Designing a nanobody against a YdhG-like domain-containing protein from Bacteroidota

Target sequence, possibly one domain of the full protein: MAELKTKPENVDIKAFIDALPDEQRDDCNYLLKTMQKITGEKPEFWTGGMIGFGRYTYQGKTCSGEWFPLGFSPRKNYLSIYLLGYIDESDPLLTNLGKFKAGKGCLNIKRLSDIDKPVLEQIIKNNNKK

Starting nanobody (VHH): QVQLVETGGGLVQAGGSLRLSCVASGGTFSTYDMGWFRQAPGKERDFVAGITSDNGLTYYQDSVKGRFTISRDNAKNTVYLQMNSLKPEDTAVYYCKAVRFSRPDYIPEYLVWGRGTLVTVSS

Residues are numbered sequentially along each chain, not by an antibody scheme. The structures here are computational predictions and the outcomes are computed from their interfaces, so nothing is measured.

The binder's CDR2 covers a hydrophobic patch made of target Val11, Phe16, Leu20 and Phe45, and also meets the loop at target Gly48. CDR3 spreads over target Met50, Tyr58, Trp67 and Tyr82, reaching the N-terminal stretch around Leu4 and the loop around Lys104. Charged contacts include a salt bridge from binder Lys97 to target Glu9. Each round mutates the baseline, meaning the best design so far.

Round 1. Compared with the baseline, the binder carrying Pro108 to Ile in CDR3 shows a loss of predicted affinity. Proline rests against target Thr6, Tyr58 and Trp67, whereas isoleucine only grazes Thr6, Thr47 and Trp67. Binder Phe101 also loses target Trp67. Isoleucine is amply hydrophobic, so what is missing is probably proline's compact ring or its restraint on the backbone.

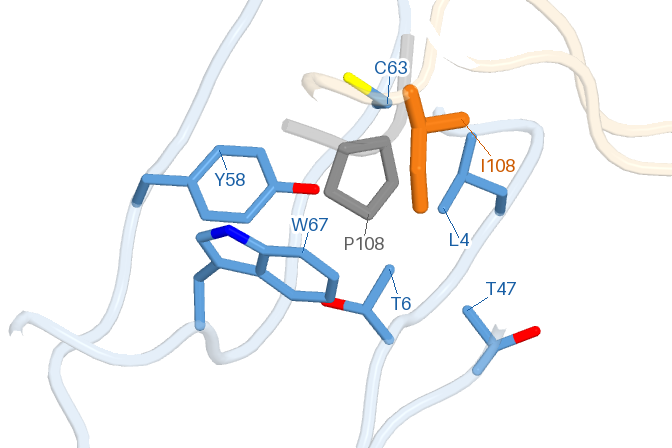
Pro108 to Ile, with the old side chain in gray, the new one in orange, and target residues including Thr6, Tyr58 and Trp67 in blue. Each close-up shows one of several predicted models, with close polar atoms joined by dashes; the text goes by what most predictions agree on, which may be fewer bonds.

Round 2. The Pro108 to Leu variant is predicted to bind far worse. It cannot be placed reliably on the target, so there are no new contacts to compare with proline's. Moving the side chain's branch farther from the backbone does not appear to make a better substitute for the ring.

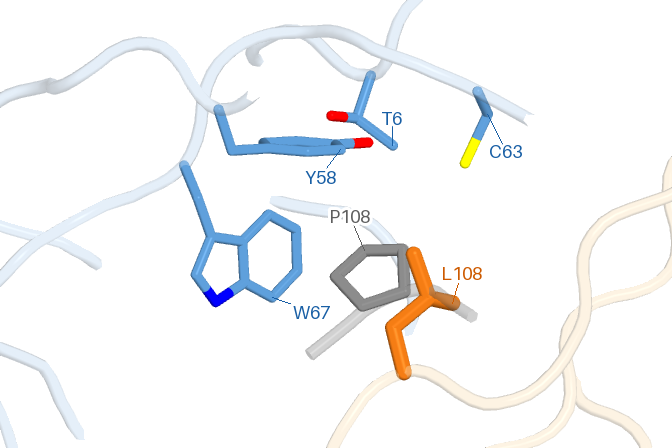
Pro108 to Leu, shown with target Thr6, Tyr58, Cys63 and Trp67.

Round 3. Mutating Phe101 to Gly in CDR3 greatly loosens the binder's modelled grip. The phenyl ring lies against target Thr47, Gly48, Met50 and Trp67, while glycine makes no lasting contact. Binder Pro104 and Tyr106 also lose target Gly103 and Cys106, respectively, suggesting that the ring both covers nonpolar surface and steadies its own loop.

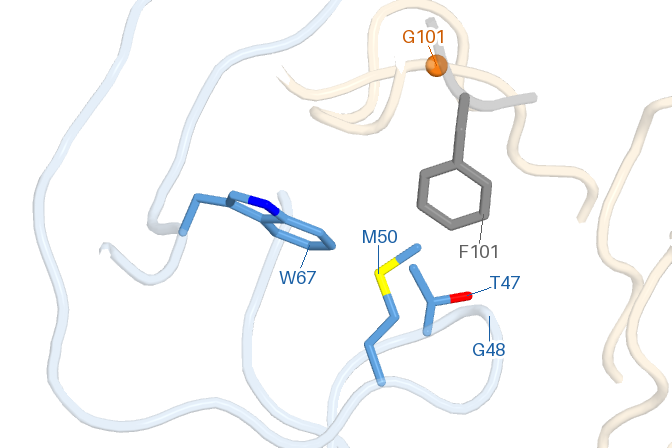
Phe101 to Gly, shown with target Thr47, Gly48, Met50 and Trp67.

Round 4. The expected effect of Tyr59 to Arg on affinity is strongly detrimental. This CDR2 tyrosine sits on target Val11, Phe16 and Phe45 and hydrogen bonds to the backbone of Gly48. With arginine, no dependable binding arrangement emerges. A flexible, charged side chain is probably a poor match for that hydrophobic patch.

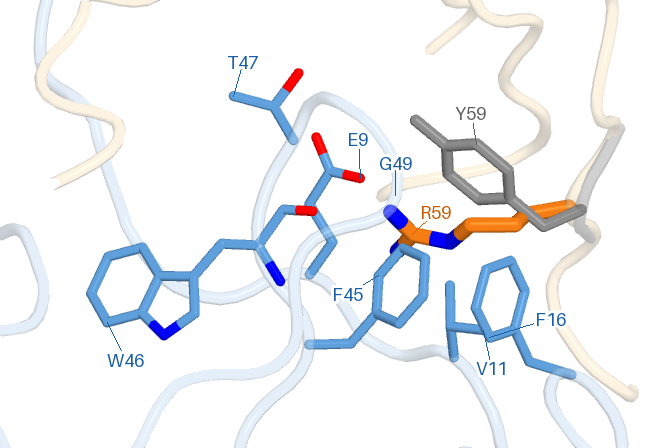
Tyr59 to Arg, overlaid on the earlier design's pose, with target Val11, Phe16 and Phe45.

Round 5. Relative to the baseline, the binder with Phe101 to Asn shows a large loss of computed affinity. Its position on the target is uncertain, so asparagine's contacts are unknown. Taken with the glycine result, this suggests that target Met50 and Trp67 need a large nonpolar partner, which a short amide cannot supply.

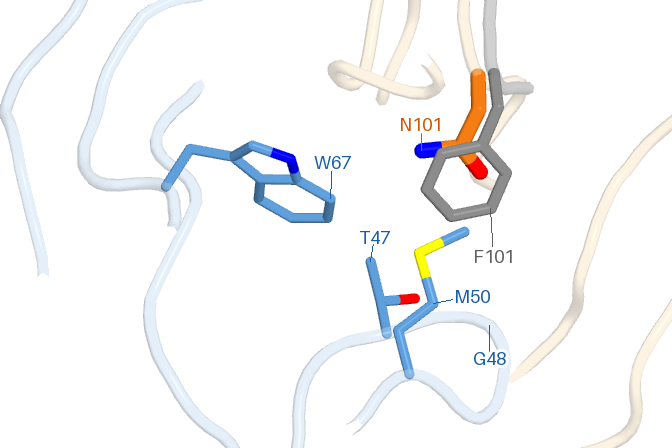
Phe101 to Asn, shown with target Thr47, Gly48, Met50 and Trp67.

Round 6. The Leu57 to Gly variant is expected to bind much more weakly. Leucine extends from CDR2 to target Phe16 and Leu20, and without it the prediction settles on no trustworthy complex. Glycine removes hydrophobic cover and adds backbone freedom, and either could be responsible.

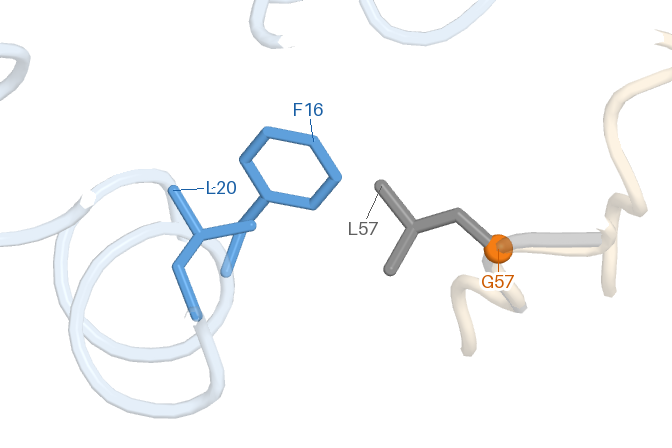
Leu57 to Gly, overlaid on the earlier design's pose, with target Phe16 and Leu20.

Round 7. Changing Ile107 to Leu in CDR3 tightens the predicted grip, and this variant becomes the baseline. Both isomers lean on target Tyr58 and Trp67, and elsewhere binder Tyr106 loses target Cys106, so the contacts do not explain the gain. One possibility is that the loop sits more comfortably without a side chain that branches right beside the backbone.

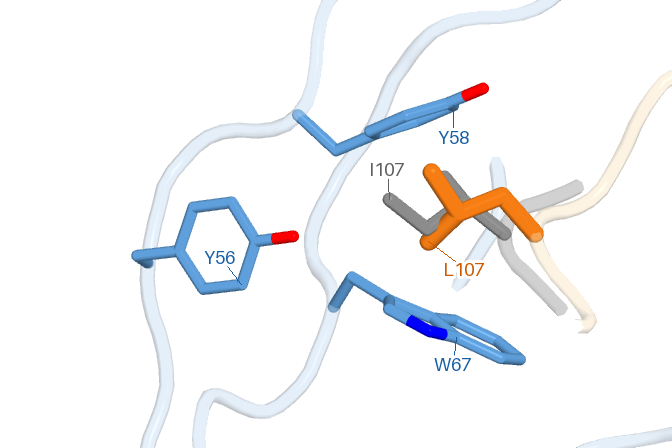
Ile107 to Leu, shown with target Tyr56, Tyr58 and Trp67.

Round 8. From Leu111 to Asp in CDR3, little effect on affinity is expected. Leucine touches target Leu4 and Cys63, and aspartate keeps only Leu4. Binder Lys97 also loses its salt bridge to target Glu9, and binder Val99 comes off target Thr47. The contacts do not show why these losses cost so little. The baseline keeps leucine.

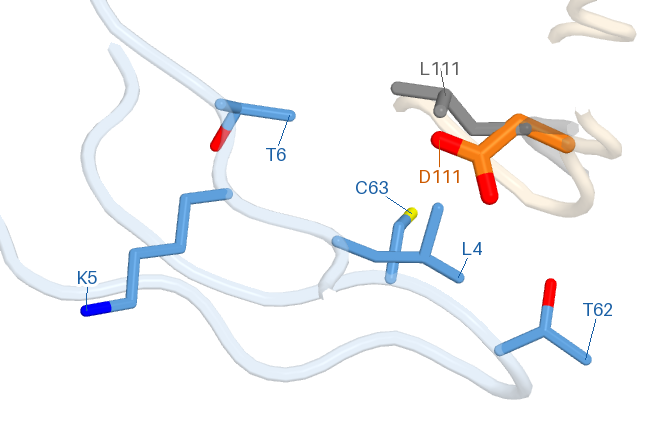
Leu111 to Asp, shown with target Leu4, Lys5, Thr6 and Cys63.

Round 9. Against the baseline, the binder carrying Tyr106 to Phe in CDR3 shows essentially unchanged predicted affinity. The ring stays on target Met50 and Tyr82 but gives up Arg75, while binder Glu109 gains a salt bridge to target Lys61. The hydroxyl therefore looks dispensable, though the mutation is not carried forward.

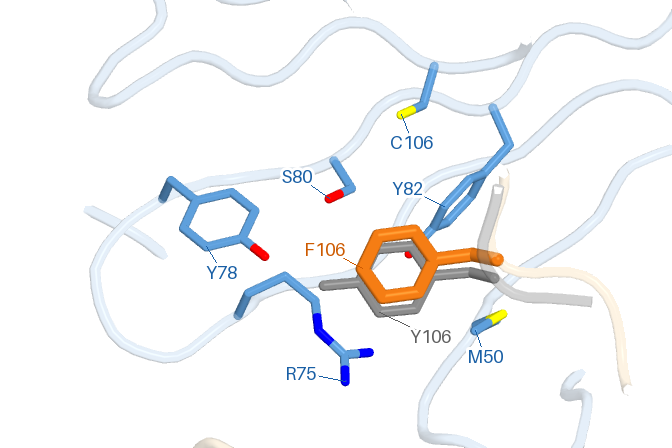
Tyr106 to Phe, shown with target Met50, Arg75 and Tyr82.

Round 10. The Pro108 to Asp variant binds far worse in the prediction. Proline's packing on target Thr6, Tyr58 and Trp67 disappears, along with its backbone hydrogen bond to Tyr58. The binder shifts, and aspartate instead hydrogen bonds to the target loop from Lys61 to Cys63. New salt bridges form elsewhere, but binder Tyr106 leaves target Met50 and Tyr82. The added polar contacts apparently cannot repay the lost packing.

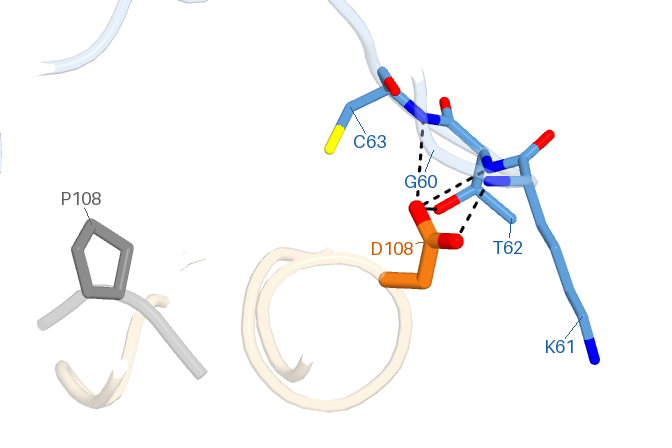
Pro108 to Asp, with the old binder overlaid on the new pose, beside target Gly60, Lys61, Thr62 and Cys63.

Round 11. Mutating Tyr106 to Val loosens the modelled hold on the target. Valine still reaches target Met50 and Tyr82 and adds a backbone hydrogen bond to Trp67, but loses Arg75. Since phenylalanine also loses Arg75 at no clear cost, the likelier cause is that a small branched side chain covers this surface less well than an aromatic ring.

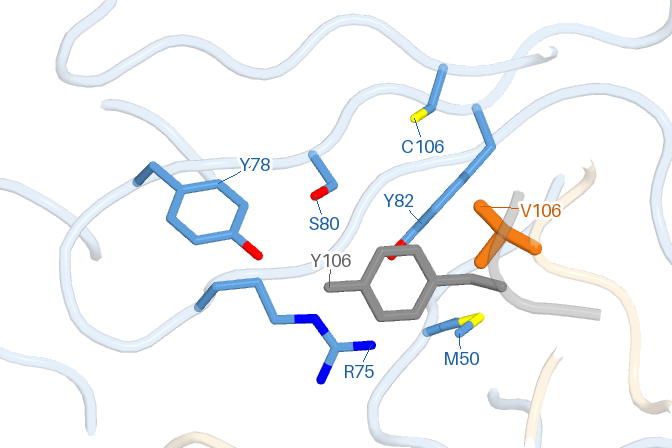
Tyr106 to Val, shown with target Met50, Arg75 and Tyr82.

Round 12. The computed effect of Asp33 to Glu in CDR1 on affinity is beneficial. Aspartate only brushes target Gly48, whereas glutamate, with the same charge and an extra methylene, settles against it. Binder Trp113 gains a hydrogen bond to the backbone of target Glu3, although binder Phe101 gives up target Gly48. Longer reach is a plausible explanation. Glu33 joins Leu107 in the baseline.

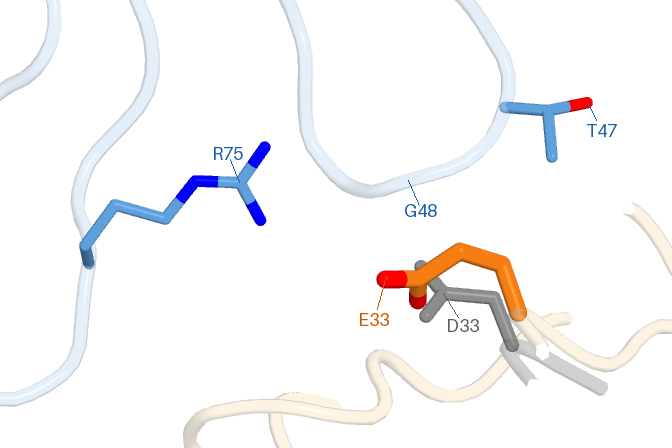
Asp33 to Glu, shown with target Thr47, Gly48 and Arg75.

Round 13. Compared with that baseline, the binder with Tyr59 to Val shows lower predicted affinity. Valine still meets target Val11, Phe16 and Phe45, but the hydrogen bond to the Gly48 backbone is gone. It does less damage than arginine, which suggests that hydrophobicity does part of the job and tyrosine's size or hydroxyl does the rest.

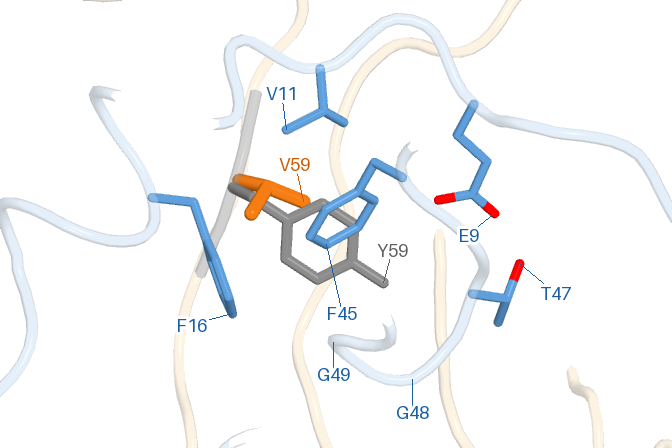
Tyr59 to Val, shown with target Val11, Phe16, Phe45 and Gly48.

Round 14. The Thr52 to Gly variant is predicted to bind far more weakly. This CDR2 threonine lies against target Gly48, and glycine has no stable contact. The neighbours rearrange too: binder Asn55 loses its hydrogen bond to the backbone of target Pro74, and binder Leu57 and Tyr59 lose target Leu20 and Val11, respectively. Despite new contacts at target Gly48 and Gly49, threonine seems needed to keep CDR2 properly seated.

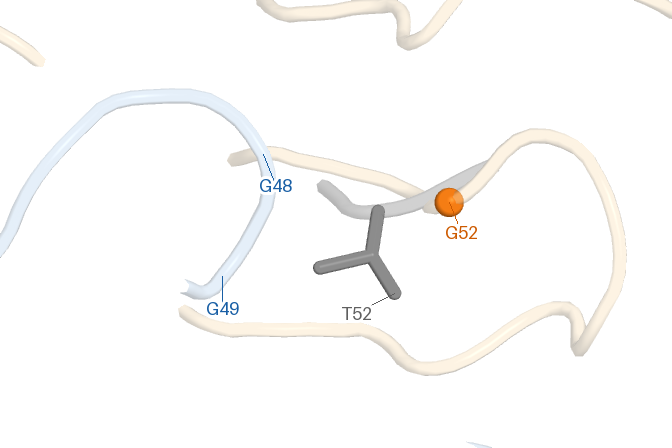
Thr52 to Gly, shown with target Gly48 and Gly49.

Round 15. Changing Pro108 to Tyr sharply weakens the expected grip. Proline fits against target Thr6, Tyr58 and Trp67, but the tyrosine variant finds no convincing placement. Aliphatic, acidic and aromatic replacements all fare worse, pointing to a need for proline's particular shape and backbone geometry.

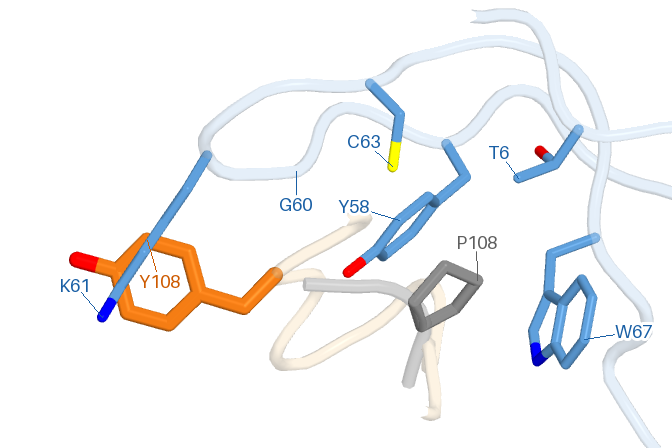
Pro108 to Tyr, overlaid on the earlier design's pose, with target Thr6, Tyr58 and Trp67.

Round 16. For Leu107 to Gly, no appreciable effect on affinity is predicted. Leucine's contact with target Tyr58 gives way to a backbone hydrogen bond to Tyr56. Binder Pro104 picks up target Tyr82 and Cys106, while binder Tyr106 loses Tyr82. Bulk at position 107 thus seems optional, which fits the idea that leucine's advantage over isoleucine concerns loop conformation. Leucine stays in the baseline.

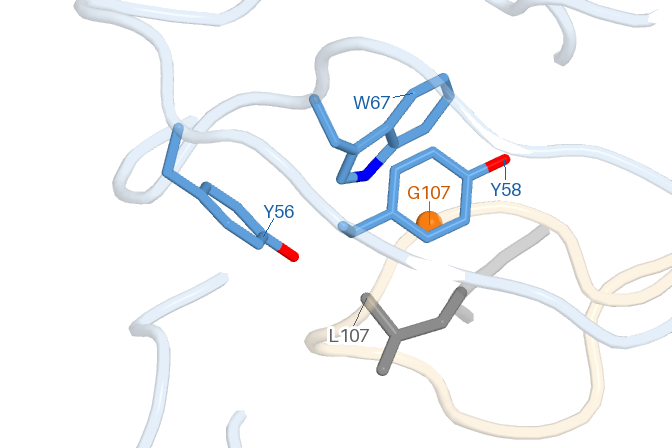
Leu107 to Gly, shown with target Tyr56, Tyr58 and Trp67.

Round 17. Compared with the current baseline, the binder carrying Leu111 to Asp shows a gain in predicted affinity, and the mutation is kept. In place of leucine's packing on target Leu4 and Cys63, aspartate lies against Lys5 and hydrogen bonds to the backbone of Lys5 and Thr6 and to the Thr6 side chain. A carboxylate suits such amide and hydroxyl donors. Binder Asp105 also gains hydrogen bonds to the backbone of target Lys104 and Gly105. Only Glu33 distinguishes this variant from the neutral one in round 8, so the benefit appears to depend on it, though the contacts do not show how.

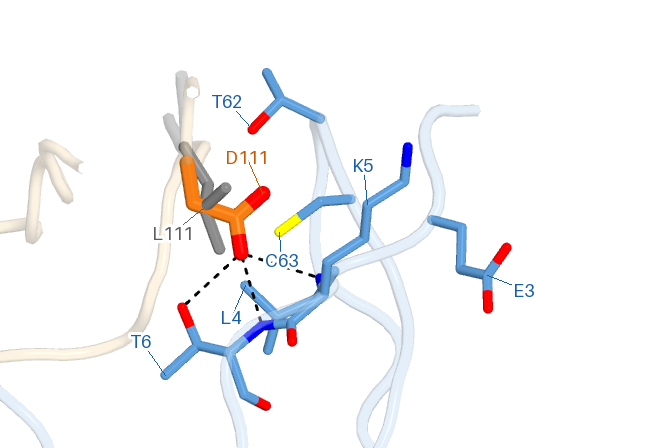
Leu111 to Asp, shown with target Leu4, Lys5, Thr6 and Cys63.

Round 18. Mutating Asp105 to Met in CDR3 greatly loosens the computed grip. Methionine still touches target Lys104, but the hydrogen bonds to the backbone of Lys104 and Gly105 vanish, and binder Pro104 loses target Cys106. This target loop probably needs a short hydrogen bond acceptor more than nonpolar bulk.

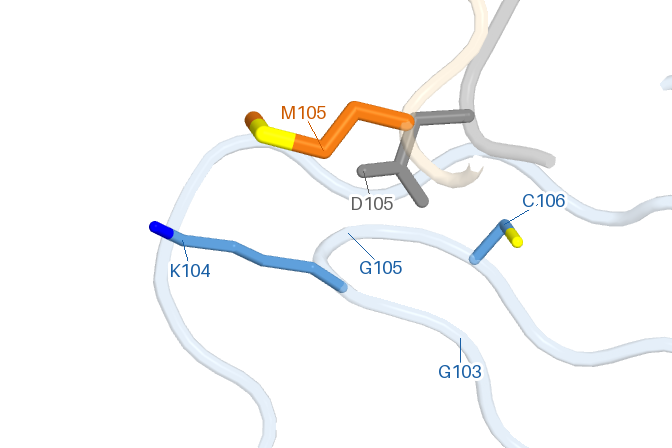
Asp105 to Met, shown with target Gly103, Lys104, Gly105 and Cys106.

The best design combines Asp33 to Glu, Ile107 to Leu and Leu111 to Asp. It is predicted to bind far better than the starting nanobody, and its interface is modelled with confidence.

Final sequence: QVQLVETGGGLVQAGGSLRLSCVASGGTFSTYEMGWFRQAPGKERDFVAGITSDNGLTYYQDSVKGRFTISRDNAKNTVYLQMNSLKPEDTAVYYCKAVRFSRPDYLPEYDVWGRGTLVTVSS

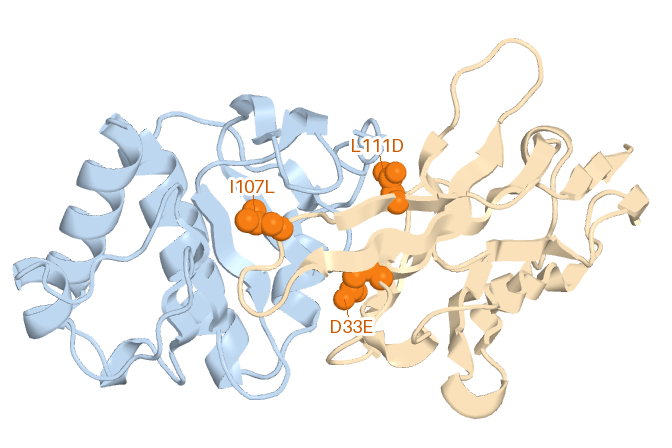
The whole final complex, with the target in pale blue, the binder in pale orange and the side chains that differ from the start as orange spheres.

For this target, the predictions favor well-fitted nonpolar contacts from CDR2 and CDR3. In CDR2, that means Leu57 and Tyr59 over the patch around target Phe16, with Thr52 against target Gly48. In CDR3, it means Phe101 on target Met50 and Trp67, Pro108 on target Tyr58 and Trp67, and either Tyr or Phe at 106 over target Met50 and Tyr82. Binder position 107 is more forgiving, with leucine preferred to isoleucine and glycine about as good as leucine.

Around that core, the predictions favor acidic side chains of suitable reach: Glu33 at target Gly48, Asp105 at the backbone of target Lys104 and Gly105, and, with Glu33 present, Asp111 at target Lys5 and Thr6. They argue against glycine at binder positions 52, 57 or 101, giving up the aromatic rings at 59, 101 or 106, replacing Pro108, and trading the hydrogen bonds of Asp105 for hydrophobic bulk.